Target: the DUF4176 domain-containing protein from Eubacteriales.

Target sequence: MRYYPVGTVVSVKDSNAMLMIAGYLPNVKEGKVYDYFGVAYPFGMLKMDDYICFDHKIIDKVVHMGYSDSQTEEFLDRYEEMLGLLKGNNHSEGFGE

Starting binder: HFSPAELERLRKSMERDIKSAKALNTRLLREALRRQRRQRGEPEDEAGERRVERTVKRVVGGLWDLMKRMAAQELAALAAASQQ

Folding the sequences together gives this model.
């Protein structure tokens, strides 16, 4: 599974909500690792703790794909490997089914 | 544009956060790999520990070396733009 670049705006399954992906660092909340953290579209953060951790599987549509180049691809290749190991899953592709 | 002082504060902040995040993710990945081996019933022996450490060194080391390089490149670009 290929993760989306920062700056990507997505819609959320079963919701009117849209999020912009702001980063990838694992956010461990009581032992759970998420794929992304993001902010609410369109206003972003109103406070320093206005971020939302979420997994790729909750994404419905890509509304706008963030900027991507060879640096993005190089980072995401390594991030995908680390995150797969952290989560202990063995099938990233098709997980959103 | 950023002033020289703002750029230096940004540089120091990024270095600190990158280093801190590396330490955290090293611990998290080591713990995750050990837990997964136990869940699979694999023995807790020296060979297994060496395999865990080899994976952690490769994965975390590779990713963090890349991030340090990219951070340095971004800082240099911001400094150049601020001198125009």

All structures here are predicted, and every effect on binding is a computational judgment of the modelled interface, not a measurement.

## Candidate 1: Q73R

Q: What does Q73R, in the binder's second helix, do to the starting design?

A: It is predicted to be neutral. Binder Q73 only grazes target Q71, while the longer arginine forms a hydrogen bond with it. A bond at the edge of an interface competes with water, which may be why it adds so little. The starting design remains the baseline.

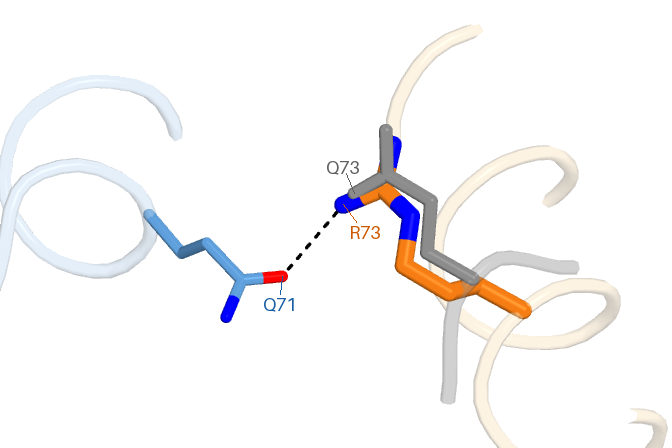
Q73R beside target Q71, with the old side chain in gray, the new one in orange and target residues in blue. Only one of the repeated predictions is pictured each time, with dashes for its possible hydrogen bonds; the description keeps to bonds found in a majority of the models.

## Candidate 2: N25Y

Q: How does N25Y, in the first helix, fare?

A: Computed binding goes up. The small asparagine hardly reaches target P26, M82 and L86. Tyrosine packs against target L25, M82 and L86 and hydrogen-bonds to the backbone of P26, so it appears to suit a greasy patch with a polar rim. Elsewhere, binder L24 gains contact with target N27, while binder L28 and Q36 lose target V28 and G88, respectively. N25Y joins the baseline.

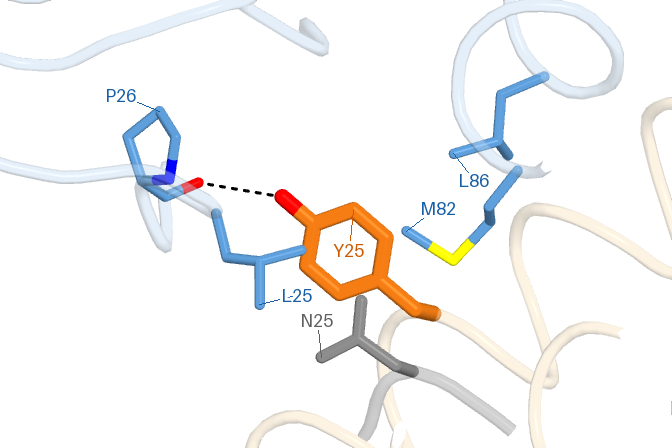
N25Y with target L25, P26, M82 and L86.

## Candidate 3: Y25V, L33M, M67Q

Q: What happens when Y25V and L33M in the first helix accompany M67Q in the second?

A: The combination is predicted to be strongly deleterious. Binder V25 touches target P26 and M82 but gives up L25, L86 and the hydrogen bond. Binder M33 loses the leucine's contacts with target L85 and F95, and binder Q67 keeps target F75 but not L25. Reduced hydrophobic packing is a plausible cause, though no one mutation can be singled out. The baseline stays.

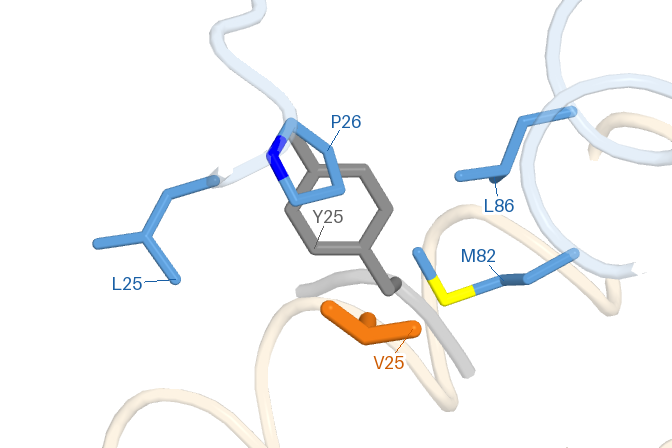
Y25V with target L25, P26, M82 and L86.

## Candidate 4: Y25F, L29Y, M67E

Q: How does the binder respond to Y25F, L29Y and M67E together?

A: This candidate is far inferior by the score, and the prediction cannot place it reliably on the target. In the baseline, binder Y25 hydrogen-bonds to target P26, binder L29 rests on target L85 and L86, and binder M67 meets target L25 and F75. The mutations remove a hydroxyl, add bulk and put a charge at a nonpolar contact. Any of these could matter, and none is kept.

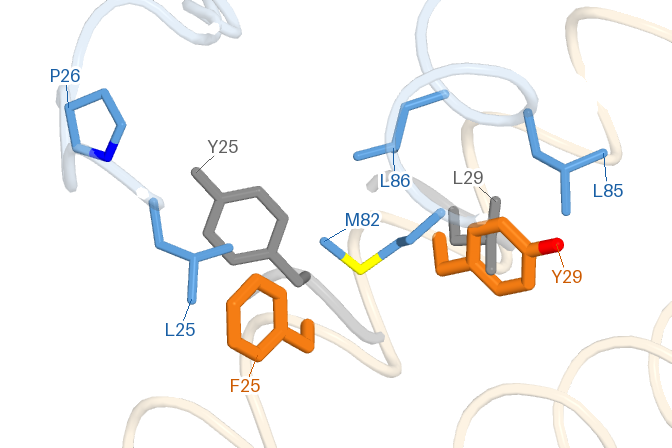
Y25F and L29Y, overlaid on the baseline's pose, with target L25, P26, M82, L85 and L86.

## Candidate 5: Y25F

Q: What does Y25F do alone?

A: It is computed to be unfavorable. Phenylalanine still packs against target M82 and L86 and also meets P26 and V33, but the backbone hydrogen bond and the contact with target L25 are gone. The hydroxyl probably both bonds and positions the ring. The drop is smaller than in candidate 4, suggesting that L29Y, M67E or both contribute there. Binder Y25 stays.

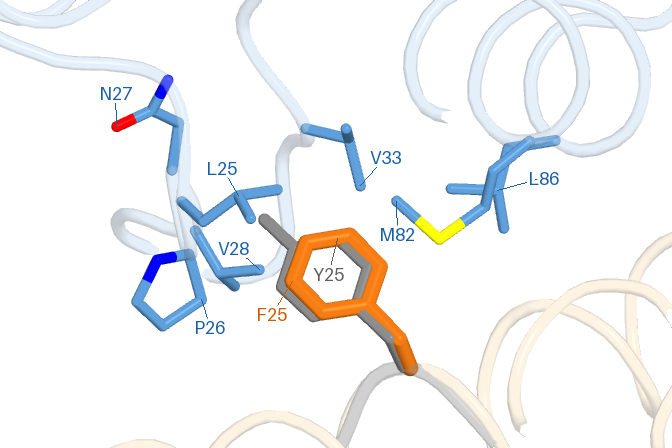
Y25F with nearby target residues, including L25, P26, V33, M82 and L86.

## Candidate 6: G62A

Q: What is the effect of G62A in the second helix?

A: Computed binding is about unchanged. Both glycine and alanine only brush target R78, and binder L66 loses its packing against that arginine. Alanine generally suits a helix better than glycine, but the added methyl finds no substantial contact here. It is not carried forward.

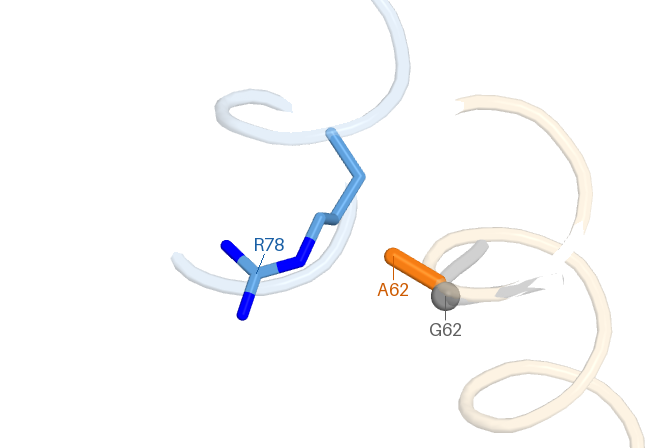
G62A beside target R78.

## Candidate 7: Q83A

Q: How does Q83A, near the binder's C-terminus, compare with the baseline?

A: It is predicted to be neutral. Neither side chain makes a lasting contact with the target, so trimming the glutamine presumably leaves the interface as it is. The baseline keeps Q83.

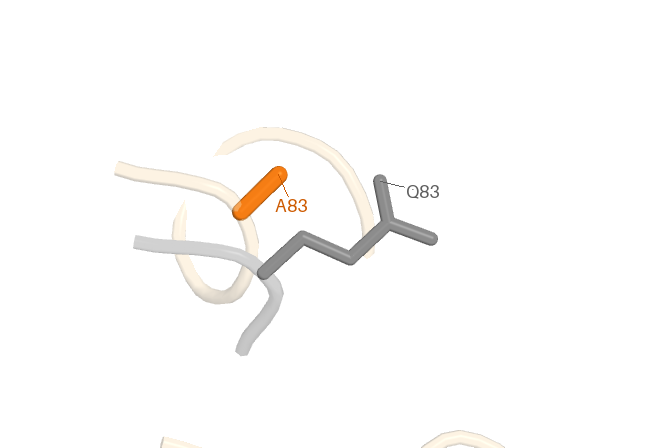
Q83A, with no target residue near enough to be drawn.

## Candidate 8: Y25L

Q: What follows from Y25L in the first helix?

A: Computed binding goes down sharply. Of the tyrosine's partners, leucine retains only target M82. The losses also spread: binder L24 parts from target N27, binder L63 from target Y79, and binder W64 from target L25. Since leucine fares worse than phenylalanine, hydrophobicity alone seems insufficient, and the reach of an aromatic ring appears to matter along with the hydroxyl. Tyrosine is retained.

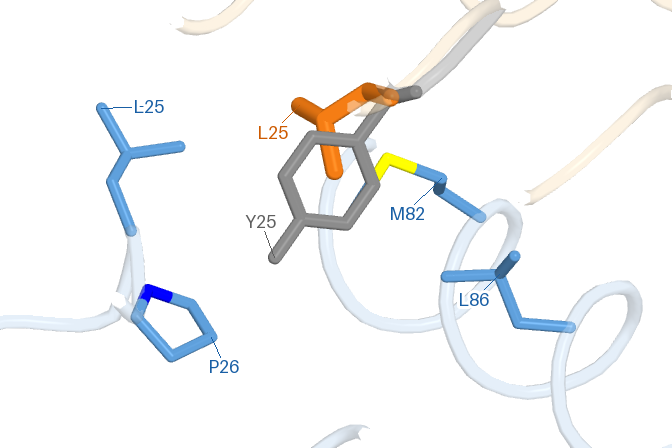
Y25L with target L25, P26, M82 and L86.

## Candidate 9: L63D

Q: How does L63D, midway along the second helix, perform?

A: It is computed to be highly unfavorable, and no dependable bound arrangement emerges. In the baseline, binder L63 nestles among target F75, R78, Y79 and M82. Aspartate is shorter and charged, and burying it in this largely nonpolar site would probably cost more than pairing with R78 could repay. The mutation is dropped.

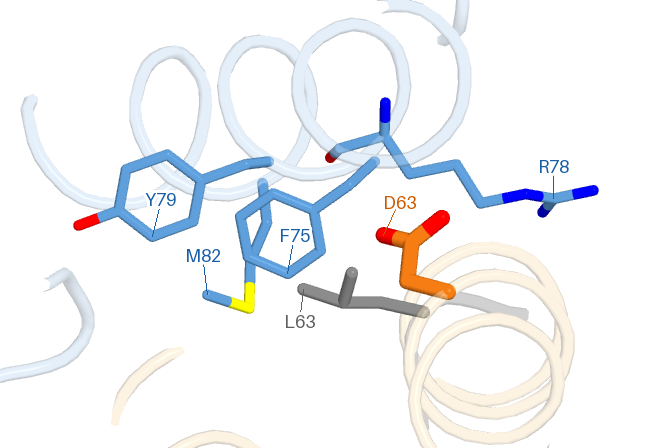
L63D, overlaid on the baseline's pose, with target F75, R78, Y79 and M82.

## Candidate 10: A21K

Q: What does A21K, in the first helix, change?

A: It is predicted to be beneficial. Alanine has no consistent contact with the target, whereas lysine packs against target L25 and hydrogen-bonds to its backbone. Binder L24 also shifts from target N27 to V28. Lysine seems well matched to this loop, offering a carbon chain for packing and an amino group for an exposed carbonyl. The baseline now carries A21K and N25Y.

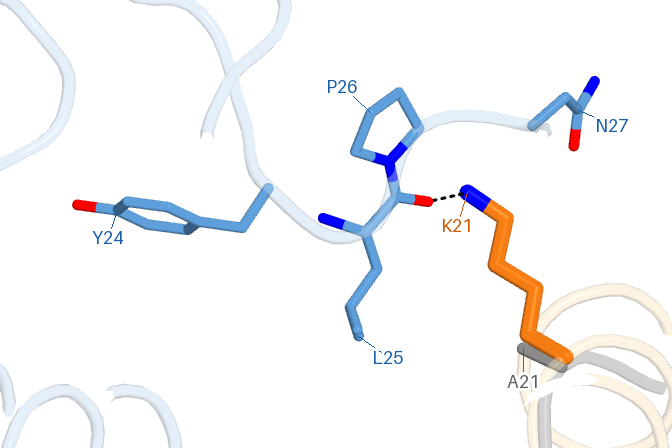
A21K with target Y24, L25, P26 and N27.

## Candidate 11: K21E

Q: What happens when K21E reverses the charge at that position?

A: The candidate is inferior by the score. Glutamate loses both interactions with target L25 and only skims N27. Binder L63 and M70 also lose target Y79 and F75, respectively, although binder V59 gains target E81. A carboxylate cannot donate a hydrogen bond to a backbone carbonyl, which likely explains part of the decline. Binder K21 stays.

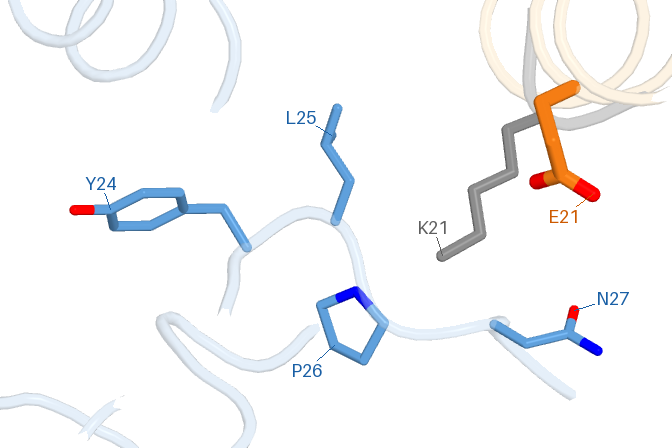
K21E with target Y24, L25, P26 and N27.

## Candidate 12: V59F, W64V, L66Y

Q: How do V59F, W64V and L66Y, all in the second helix, work together?

A: They are predicted to be severely deleterious, leaving the binder's placement uncertain. In the baseline, binder V59 packs against target M82 and L85, binder W64 against target L25 and M82, and binder L66 against target E74, F75 and R78. Enlarging two side chains and shrinking another may spoil the fit of this helix, but their effects cannot be separated. The baseline is unchanged.

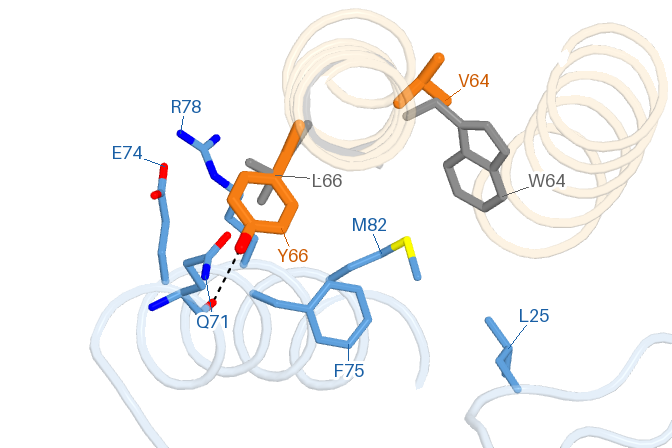
L66Y and W64V with target L25, Q71, E74, F75, R78 and M82.

## Candidate 13: L29F, V60W, L66V

Q: What comes of pairing L29F in the first helix with V60W and L66V in the second?

A: Computed binding goes down steeply. Binder F29 keeps target L85 and L86, and binder W60 packs against target M82, which valine only grazes. Binder V66, however, holds target E74 while losing F75 and R78. Binder A32, L63 and W64 lose contacts too, though binder K21 gains a hydrogen bond to target N27. Lost reach at 66 or crowding by the new rings could be responsible. None is adopted.

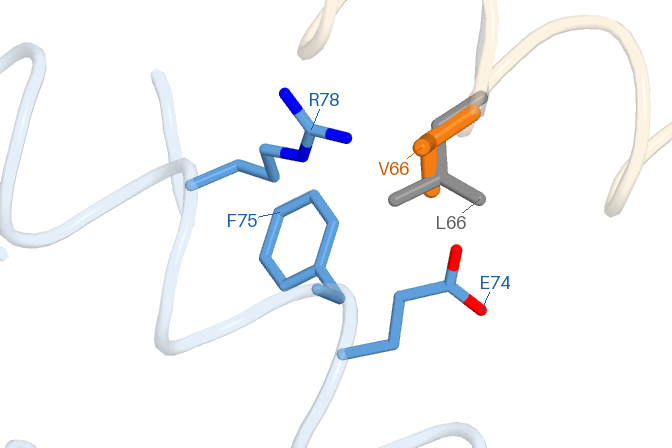
L66V with target E74, F75 and R78.

## Candidate 14: L63F

Q: What is the result of L63F in the second helix?

A: It is computed to be unfavorable. Phenylalanine keeps target F75, R78, Y79 and M82 and adds L25, and binder K21 bonds to target N27. Yet binder L66 loses target F75, and binder M67 loses target L25. The ring may be displacing its neighbors. Taken with L63D, this suggests the site prefers a nonpolar side chain of about leucine's size, so L63 stays.

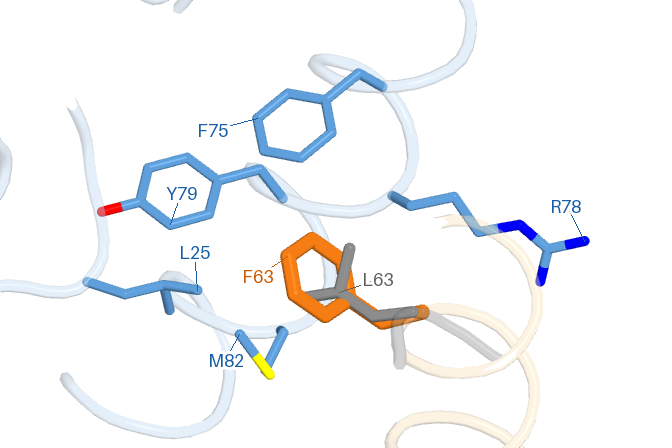
L63F with target L25, F75, R78, Y79 and M82.

## Candidate 15: Q73R

Q: How does Q73R fare on the baseline that includes A21K and N25Y?

A: It is again predicted to be neutral. As before, arginine turns a glancing contact with target Q71 into a hydrogen bond, which apparently counts for little at this peripheral spot. The baseline keeps its glutamine.

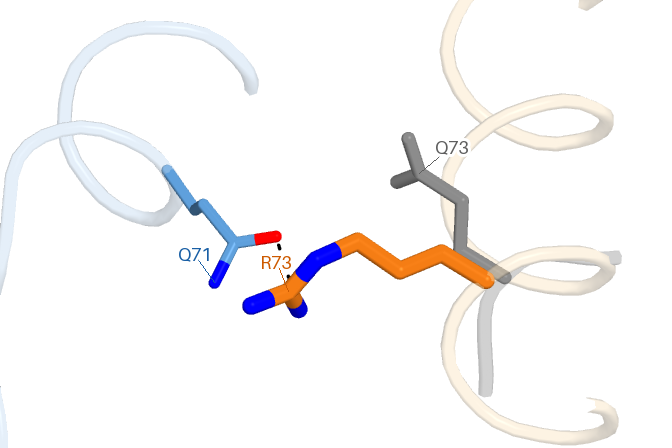
Q73R beside target Q71.

## Candidate 16: W64F, K68D, Q73R

Q: What do W64F, K68D and Q73R do together in the second helix?

A: The candidate is superior by the score. Binder F64 keeps target L25 but releases M82, position 68 has no stable contact before or after, and binder R73 only grazes target Q71. In the first helix, binder K21 gains a hydrogen bond to target N27, and binder Y25 and L28 reach target V33, while binder L24 loses target V28. The mutated residues' own contacts do not explain the gain, though the first helix may settle better against the target. Q73R is neutral alone, and the other two are not tested singly. All three are kept.

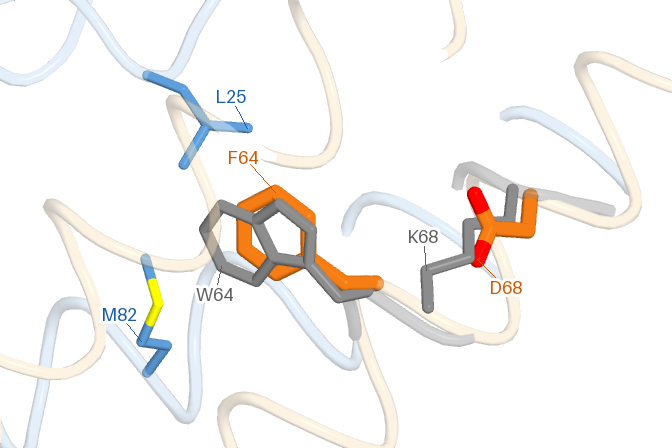
W64F and K68D with target L25 and M82.

## What the predictions favor

The best design is candidate 16, which carries A21K, N25Y, W64F, K68D and Q73R. It has a confidently modelled interface and is far superior to the start by the score.

Final binder: HFSPAELERLRKSMERDIKSKKALYTRLLREALRRQRRQRGEPEDEAGERRVERTVKRVVGGLFDLMDRMAARELAALAAASQQ

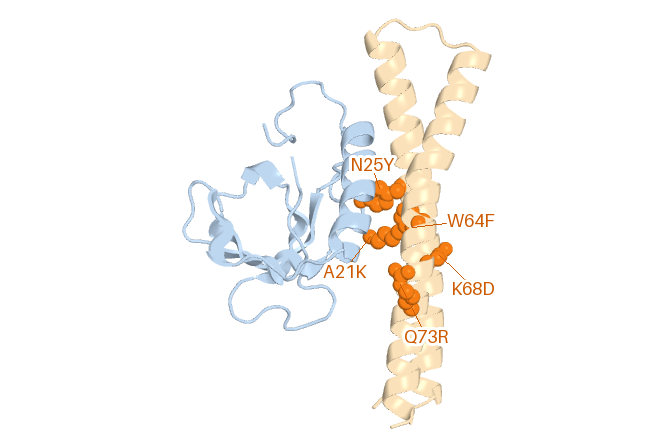
The final complex, with the target in pale blue, the binder in pale orange and side chains that differ from the start as orange spheres.

The predictions favor a binder that covers the target's hydrophobic helical face, around F75, Y79, M82, L85 and L86, while also gripping the loop at L25 to V28. The clearest preferences are at three binder positions. Position 25 favors tyrosine, whose ring spans loop and helix while its hydroxyl appears to bond to the backbone of target P26. Position 21 favors lysine, a long hydrogen-bond donor that reaches target L25 and N27. Position 63 favors leucine, apparently for both its size and its nonpolar character.

Binder L29, V59, F64, L66 and M67 supply further hydrophobic packing, though the evidence for them comes only from combined mutations. Binder L28, A32, V60 and M70 extend that surface. At its edge, binder R58 forms a salt bridge with target E81, and binder Q36 bonds to the backbone of target L85. The single mutations tried at binder positions 62, 73 and 83 make little predicted difference.

The predictions argue against an acid at binder position 21 or 63, a phenylalanine at 63, and losing the ring or hydroxyl at 25. They also suggest caution with extra bulk in the packed core, where a side chain can gain a contact while its neighbors lose theirs.